The starting design was an antibody Fv directed at indole-3-glycerol phosphate synthase (trpC) from Aeropyrum pernix, an enzyme of tryptophan biosynthesis.

Target sequence: MRDSFLQKAIASAKDRTSLLEEIAGNCSPKPGRPSLSSSIREWVYRVGGAVIAEYKRCSPSAGAISTLDPVSYVQATRDASAAYSVLTEPNWFCGSIELIPYFARYKPVLAKDFIVSETQIRIAACMGASAALLIMEALTPRELQELAAAASRYGVEVLVETPDASHAVEASRLAPGSIIGVNSRDLKTLRVDYEAMLREVSKAREQLPGEVILVAESGIDSPDKALKAFKAGAQAILVGTAFMKNPQLREKILAELLQIP

Starting design: VH: EVQLVQSGAEVKKPGESLKISCKGSGYSFTDYWIEWVRQMPGKGLEWMGEIDPDYDYTKYEKNFKGQVTISADKSISTAYLQWSSLKASDTAMYYCARGTQWDSSPEEAFDIWGQGTLVTVSS VL: EIVLTQSPGTLSLSPGERATLSCRSSSSFEYDEGYTYLHWYQQKPGQAPRLLIYKVSNRFSGIPDRFSGSGSGTDFTLTISRLEPEDFAVYYCMQGYEYPLTFGGGTKVEIK

Predicted starting complex, target first:
């Protein structure tokens, strides 16, 4: 409670980065990585929305979520997913950078971790990631700007996760060209506030240029909730646990999108 | 002993203000949330809202937002529920409870409850 | 908003009998984070509620082993294996997962 989960995760990420710098050497970003933003825009054009399927074996609040292996998850999800979000954080999410190649051969990959160093971005790109997550609440404005600039130098797109519309607008200013996420999960309580998320997506859509991609995150576990997020102005949704438990949910969401007038 | 002790029963008239209290003892007050729960006569339990007394951070159920104020004074380990203008429909039992978080067993539950404060609003 | 529907509204039983109480959620919350913050509380007449079971099946400290919880998805059950005289009370389920936090309507367990 005194040290928030986020604070513990940031400290762990700094320690992991120091070790990674010692071991990884000077690897270069993998060539030919597909664009996350282009894939999202393609799906929006074709069917009115995009789905980012998240591979997440564990979480801090739940522990183990699923024993589904990466190959089986990809086989169940790839045909209707615009991209994958792959947890690389090992301590609470049971992730690894070594998971990235399993997904990157099929779709753009968002490396999902607590990114505090450009080394993490470079190594994710070495493994084939197309984009990296930056958590606005984990970074100072200067750190966000510096990491987004570093990502650009490595040819890595950025998704900036934000709690509300005002932060979404600020994130777009600090990291021009980034994809912007609005997260329904309250980072202090870890409870979901889905209705607040819908309102904040709508507000962000009104204030941001149309070319800025908005992603709705957390709490989307049904076709109805997915449709409401798209109607509120999100171009993509990011879904984790629900897809780990029910991969066919994604196809139900797609079917509902094809029926939107 | 970990406990929450609420202020005594209140009898009020419509239009009057009221502030009831919930004092925590036997634990670190700022380590837990305080939850407020209403129980109307003969009815079930309704979550009203919560406060993190460490950061003065509040959440309200939509029908109580703007109708009550939840606050805390961490220097005396006390949370408050306050009305600026009571209505007869506010007649109920009001409980405070200690809310645990995702990282403390029993996670996301209300593990300690106050004894309740009966509020009666009648002309 | 997650609506929790409890059934039956009243359960009339004798001491020593098995009580089975149901709580049904309007939507599944198992798909987000893999956890189900579904809890059970007991309220005796004139008393504050007390926590019995948290996260579906975990007994809170000091709760007798005759109380057990089970379920997944949208369907959850509180079981009292052998009713004792002190178990005649109202039982509520609650979810701590999504704002607003919500309680079920309650099941009254009364003496036959």
């Amino acid at each position: 409670m005194r040290d928030s989960f986020l604070q513990k995760a940031i400290a762990s990420a700094k320690d992991r980065t120091s070790l990674l710098e010692e071991i990884a050497g000077n690897c270069s970003p993998k060539p030919g990585r597909p664009s996350l933003s282009s894939s999202i825009r393609e799906w929006v054009y074709r069917v009115g929305g995009a789905v980012i399927a998240e591979y997440k074996r564990c979480s801090p609040s739940a522990g183990a979520i699923s024993t589904l292996d990466p190959v089986s998850y990809v086989q169940a999800t790839r045909d209707a997913s615009a991209a994958y979000s792959v947890l690389t954080e090992p301590n609470w999410f049971c992730g690894s950078i070594e998971l990235i190649p399993y997904f990157a051969r099929y779709k753009p990959v968002l490396a999902k971790d607590f990114i505090v160093s450009e080394t993490q971005i470079r190594i994710a790109a070495c493994m084939g990631a197309s984009a990296a997550l930056l958590i606005m609440e984990a970074l100072t404005p200067r750190e966000l700007q510096e990491l987004a600039a570093a990502a650009s130098r490595y040819g890595v797109e950025v998704l900036v996760e934000t709690p509300d519309a005002s932060h979404a607008v600020e994130a777009s200013r600090l990291a021009p060209g980034s994809i912007i996420g609005v997260n329904s999960r309250d980072l202090k309580t870890l409870r979901v506030d889905y209705e607040a998320m819908l309102r904040e997506v709508s507000k962000a859509r009104e204030q941001l240029p149309g070319e800025v991609i908005l992603v709705a995150e957390s709490g989307i576990d049904s076709p109805d909730k997915a449709l409401k997020a798209f109607k509120a102005g999100a171009q993509a949704i990011l879904v984790g646990t629900a897809f780990m438990k029910n991969p066919q949910l994604r196809e139900k969401i797609l079917a509902e999108l094809l029926q939107i007038p | 002993e970990v406990q929450l002790v609420q202020s005594g029963a209140e009898v009020k008239k419509p239009g009057e203000s009221l502030k009831i209290s919930c004092k925590g003892s036997g634990y670190s007050f700022t380590d837990y949330w305080i939850e407020w729960v209403r129980q109307m006569p003969g009815k079930g339990l309704e979550w009203m809202g919560e406060i993190d007394p460490d950061y003065d951070y509040t959440k309200y159920e939509k029908n109580f937002k703007g109708q009550v104020t939840i606050s805390a004074d961490k220097s005396i380990s006390t949370a408050y529920l306050q009305w600026s203008s009571l209505k007869a429909s506010d007649t109920a039992m009001y409980y405070c409870a200690r809310g645990t978080q995702w990282d403390s067993s029993p996670e996301e539950a209300f593990d300690i409850w106050g004894q309740g404060t009966l509020v009666t609003v009648s002309s | 908003e997650i609506v929790l529907t409890q059934s039956p509204g009243t359960l009339s039983l004798s001491p020593g009998e098995r009580a089975t109480l149901s709580c049904r959620s309007s939507s599944s919350f198992e798909y987000d984070e893999g956890y189900t913050y579904l809890h059970w509380y007991q309220q005796k007449p004139g008393q504050a509620p007390r926590l019995l079971i948290y996260k579906v099946s975990n007994r809170f400290s000091g709760i007798p082993d005759r109380f057990s919880g089970s379920g997944s998805g949208t369907d959850f059950t509180l079981t009292i294996s052998r009713l004792e005289p002190e178990d005649f009370a109202v039982y509520y389920c609650m979810q701590g997962y999504e704002y607003p936090l919500t309680f079920g309507g309650g099941t009254k367990v009364e003496i036959k």

Every structure and outcome here is a computed prediction, untested in the laboratory. Residues are numbered sequentially along each chain, without an antibody numbering scheme.

Both chains met the target loop running from Arg185 to Asp193. Heavy-chain Glu50 and Glu108 formed salt bridges with its Arg191, while light-chain Tyr97 and Tyr99 made backbone hydrogen bonds with its Val192. Light-chain Glu33 paired with target Lys56 and Arg185, and light-chain Tyr31 lay against target Ala242, Lys245 and Asn246. Heavy-chain Trp102 rested on target Phe5, Pro60, Ser61 and Leu190. Each round was judged against the incumbent, the best design up to that point.

Round 1 made light-chain E98H, which is expected to help greatly. In CDR-L3, the glutamate had packed against target Val192 and formed a salt bridge with target Lys225, whereas histidine only grazed Val192. These contacts do not explain so large a gain. The variant became the incumbent.

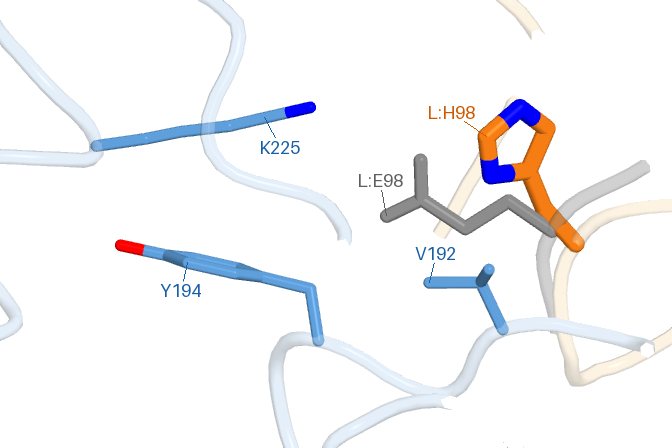
Light-chain E98H, with the old side chain in gray, the new one in orange, and target Val192, Tyr194 and Lys225 in blue. Only one of the repeated predictions is pictured each time, with dashes for its possible hydrogen bonds; the text counts only contacts that most of the models share.

Light-chain S27E, in round 2, is expected to make little difference and was set aside. This CDR-L1 serine had no stable target contact. Glutamate formed a salt bridge with target Lys225 but also approached target Asp221, so attraction and repulsion may have cancelled.

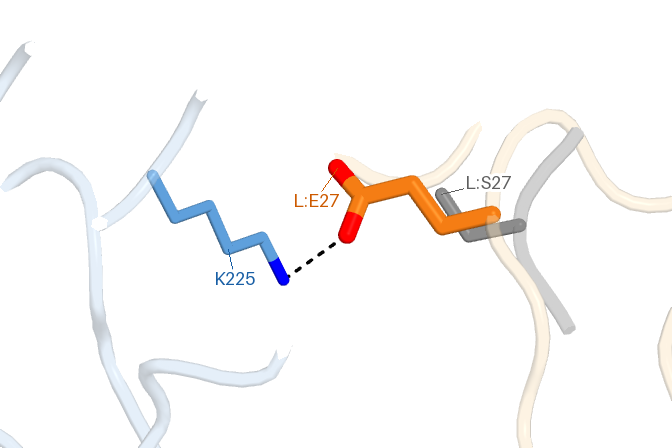
Light-chain S27E beside target Lys225.

Round 3 brought heavy-chain D103Q, a substitution expected to hurt. The CDR-H3 aspartate had paired with target Arg2, and glutamine instead hydrogen-bonded to target Lys8. A negative charge probably suited these basic neighbors better than a neutral amide did, and the aspartate stayed.

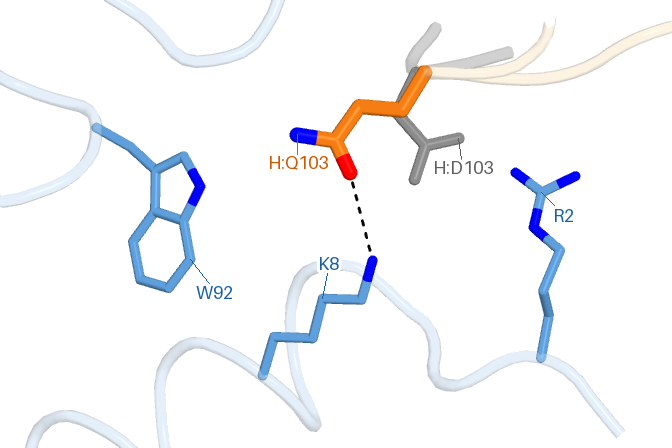
Heavy-chain D103Q with target Arg2, Lys8 and Trp92.

Round 4 tried light-chain S27Q, which is expected to help and joined the incumbent. Where serine had made no lasting contact, glutamine hydrogen-bonded to target Lys225. It reached the same partner as glutamate had, plausibly without the cost of placing a negative charge near target Asp221.

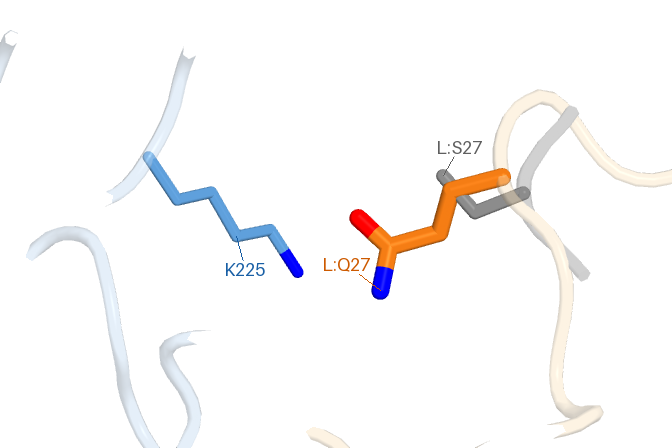
Light-chain S27Q beside target Lys225.

The round 5 substitution, light-chain Y31T, is expected to hurt. The CDR-L1 tyrosine had spread across target Asp221, Ala242, Lys245 and Asn246, hydrogen-bonding to the last. Threonine held no steady contact, presumably being too short to reach this surface, and tyrosine was retained.

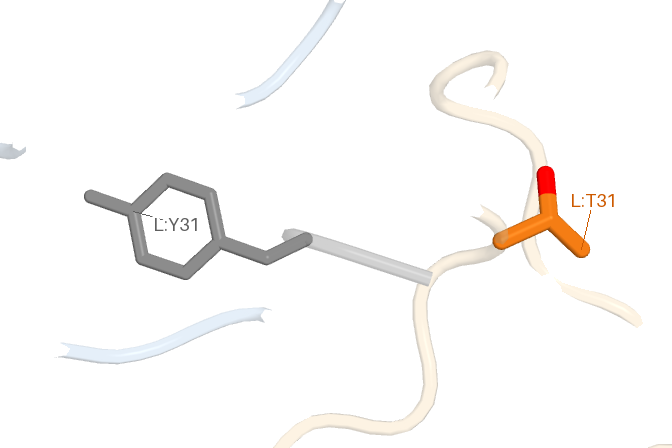
Light-chain Y31T, with the old binder laid onto the new pose and no target residue close enough to draw.

In round 6 came heavy-chain E108K, which is expected to hurt and was dropped. The CDR-H3 glutamate's salt bridge with target Arg191 disappeared, and lysine instead lay against target Leu190 and hydrogen-bonded to its backbone. A positive charge near the arginine likely cost more than those contacts returned.

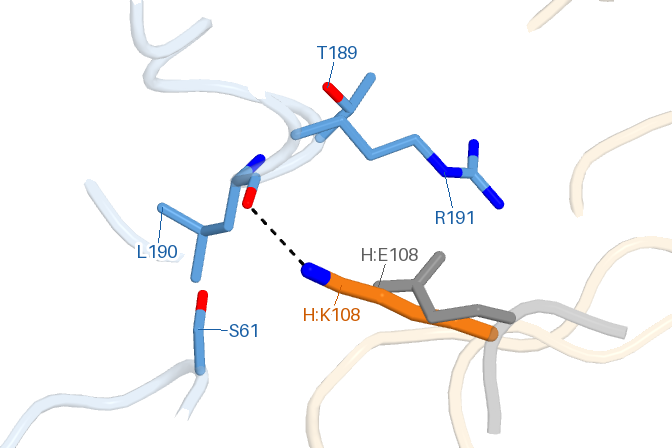
Heavy-chain E108K among target Ser61, Thr189, Leu190 and Arg191.

Round 7 made heavy-chain E108F, and this is expected to help. Phenylalanine also gave up the salt bridge, but packed against target Arg191. Aromatic rings can interact favorably with arginine's flat, charged end, and with heavy-chain Glu50 already supplying a countercharge, a ring may have been worth more than another acid. The substitution was carried forward.

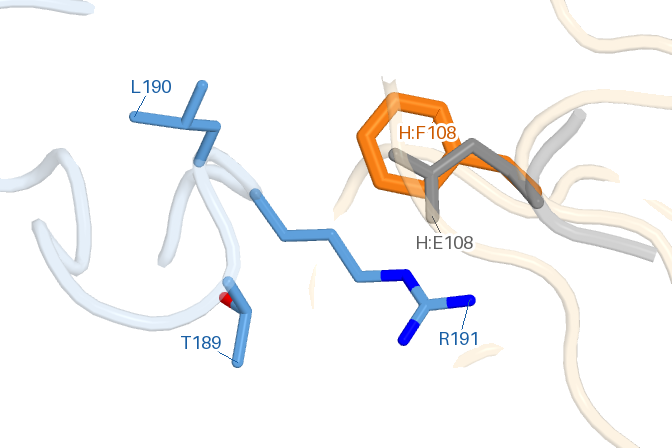
Heavy-chain E108F with target Thr189, Leu190 and Arg191.

Light-chain D32E, tried in round 8, is expected to hurt and was not kept. The CDR-L1 aspartate had sat near the like charge of target Asp221. Glutamate avoided that and preserved the backbone hydrogen bond to target Lys245, so its own contacts leave the result unexplained. Losses elsewhere, including light-chain Tyr31's packing against Asp221, may have contributed.

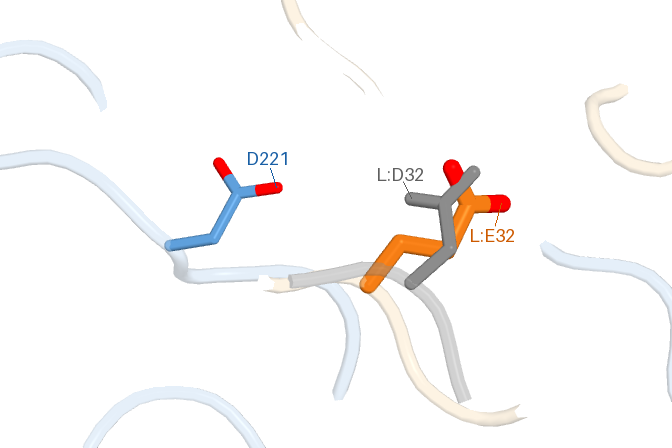
Light-chain D32E near target Asp221.

Round 9 introduced heavy-chain Y55N, with no appreciable effect expected, and the incumbent stood. The CDR-H2 tyrosine had touched target Met1 and hydrogen-bonded to target Gln7 and the Arg2 backbone. Asparagine kept none of this, suggesting that those contacts were worth little or that shifts elsewhere compensated.

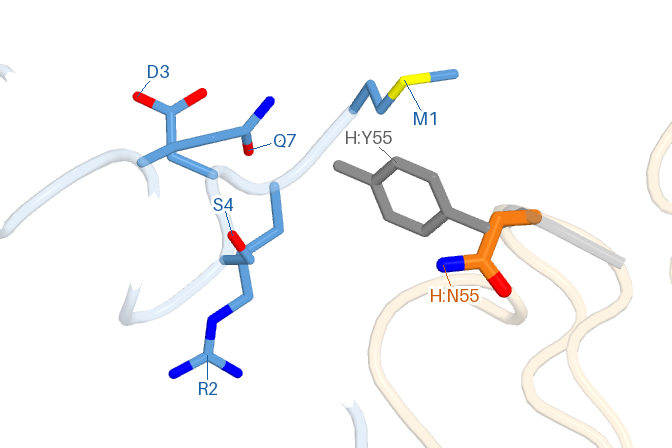
Heavy-chain Y55N with target Met1, Arg2, Asp3, Ser4 and Gln7.

For round 10, light-chain G96E is expected neither to help nor to hurt. This CDR-L3 position kept its backbone hydrogen bond to target Arg191 and added a salt bridge to it. The cost of stripping water from the new carboxylate may have offset that attraction. Glycine remained.

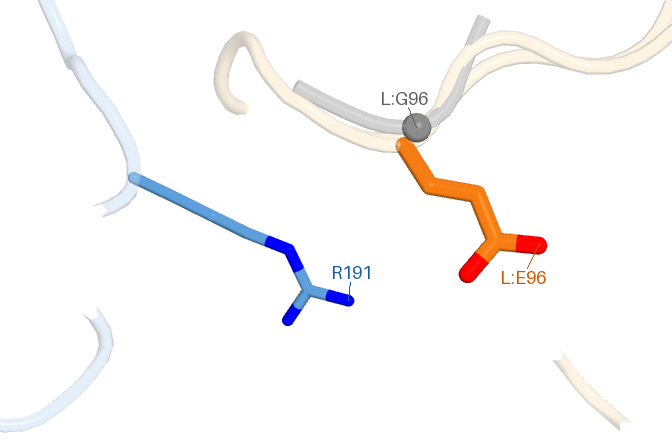
Light-chain G96E beside target Arg191.

Heavy-chain Y55D, in round 11, is expected to help slightly, and it entered the incumbent. Aspartate traded tyrosine's contacts with the target's N-terminus for a salt bridge with target Lys188, which heavy-chain Asp52 and Trp33 now also engaged. Since the similarly sized asparagine had brought no gain, the charge was probably responsible.

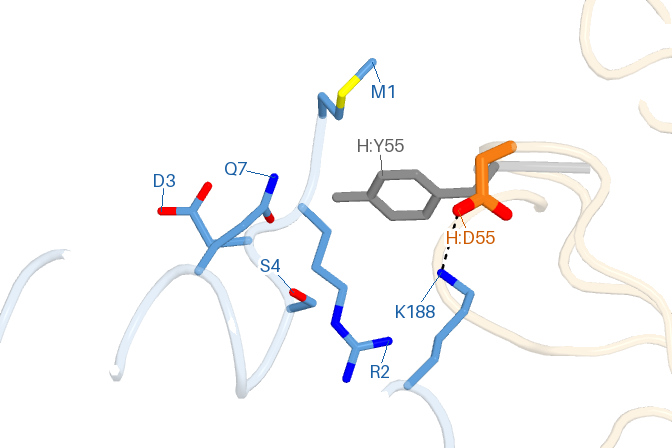
Heavy-chain Y55D with target residues including Met1, Arg2, Gln7 and Lys188.

Round 12 tested light-chain L101W, which is expected to hurt severely and was discarded. At this CDR-L3 position, both leucine and tryptophan lay against target Arg191. The larger ring may have crowded the interface, since nearby light-chain Tyr99 lost its hydrogen bond to target Thr189, though the contacts hardly account for the size of the drop.

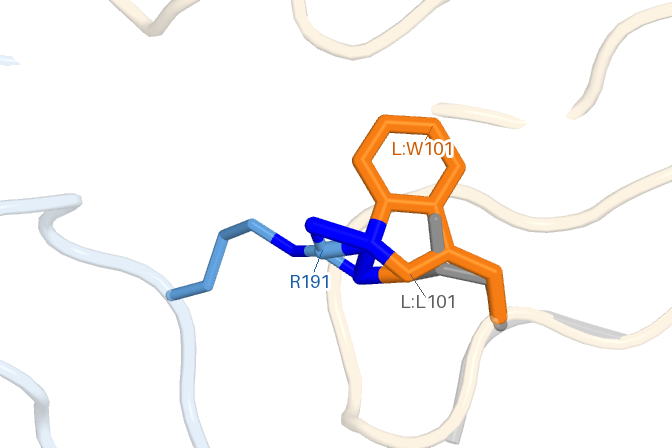
Light-chain L101W beside target Arg191.

From heavy-chain K59N, in round 13, little change is expected. The CDR-H2 lysine had formed a salt bridge with target Asp186, while asparagine merely brushed target Asp186 and Thr189. That bridge apparently contributed little overall, and the incumbent kept its lysine.

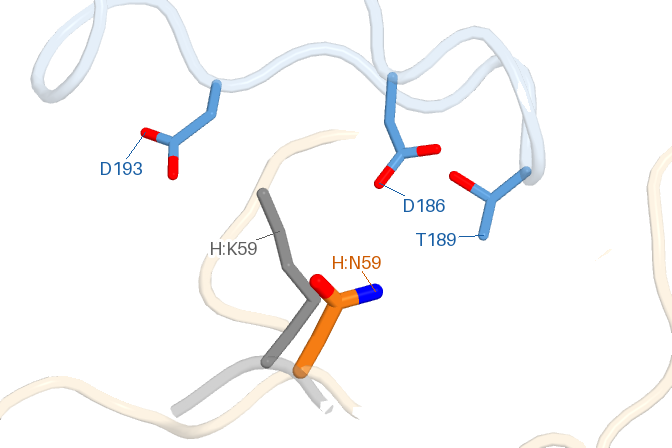
Heavy-chain K59N with target Asp186, Thr189 and Asp193.

Round 14 made heavy-chain W102F, which is expected to be roughly neutral. In CDR-H3, phenylalanine covered target Phe5, Pro60, Ser61 and Leu190 just as tryptophan had, so the smaller ring seemed sufficient. Tryptophan stayed in place.

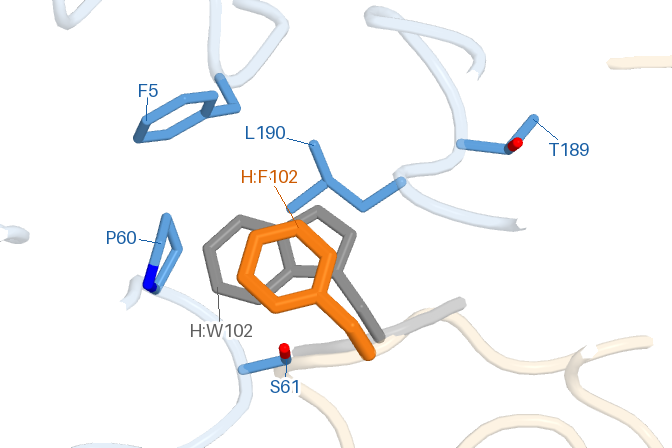
Heavy-chain W102F among target Phe5, Pro60, Ser61, Thr189 and Leu190.

The best design overall was the round 11 incumbent, combining light-chain S27Q+E98H with heavy-chain Y55D+E108F. Together these substitutions are expected to help greatly relative to the start, and the interface was predicted with confidence.

Final design: VH: EVQLVQSGAEVKKPGESLKISCKGSGYSFTDYWIEWVRQMPGKGLEWMGEIDPDDDYTKYEKNFKGQVTISADKSISTAYLQWSSLKASDTAMYYCARGTQWDSSPEFAFDIWGQGTLVTVSS VL: EIVLTQSPGTLSLSPGERATLSCRSSQSFEYDEGYTYLHWYQQKPGQAPRLLIYKVSNRFSGIPDRFSGSGSGTDFTLTISRLEPEDFAVYYCMQGYHYPLTFGGGTKVEIK

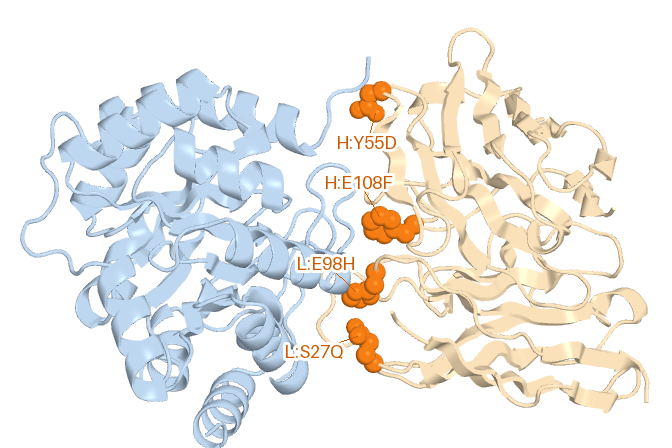
The whole final complex, with the target in pale blue, the binder in pale orange, and side chains that differ from the start as orange spheres.

Against this target, the predictions favored a binder built around the loop from Arg185 to Asp193. Target Arg191 was best served by an aromatic ring at heavy-chain 108 and the modest bulk of leucine at light-chain 101, and target Lys188 slightly preferred an acid at heavy-chain 55. The salt bridges of heavy-chain Glu50 and light-chain Glu33 and the backbone bonds of light-chain Tyr97 and Tyr99 persisted, although those positions were never varied. Around this core, the models favored light-chain tyrosine at 31, aspartate at 32, a neutral amide at 27 and, strongly, histidine over glutamate at 98, along with an acid at heavy-chain 103 and either tested aromatic at heavy-chain 102. They argued against a positive charge or excess bulk beside target Arg191, against shrinking light-chain Tyr31, and against assuming that an added salt bridge will improve a design.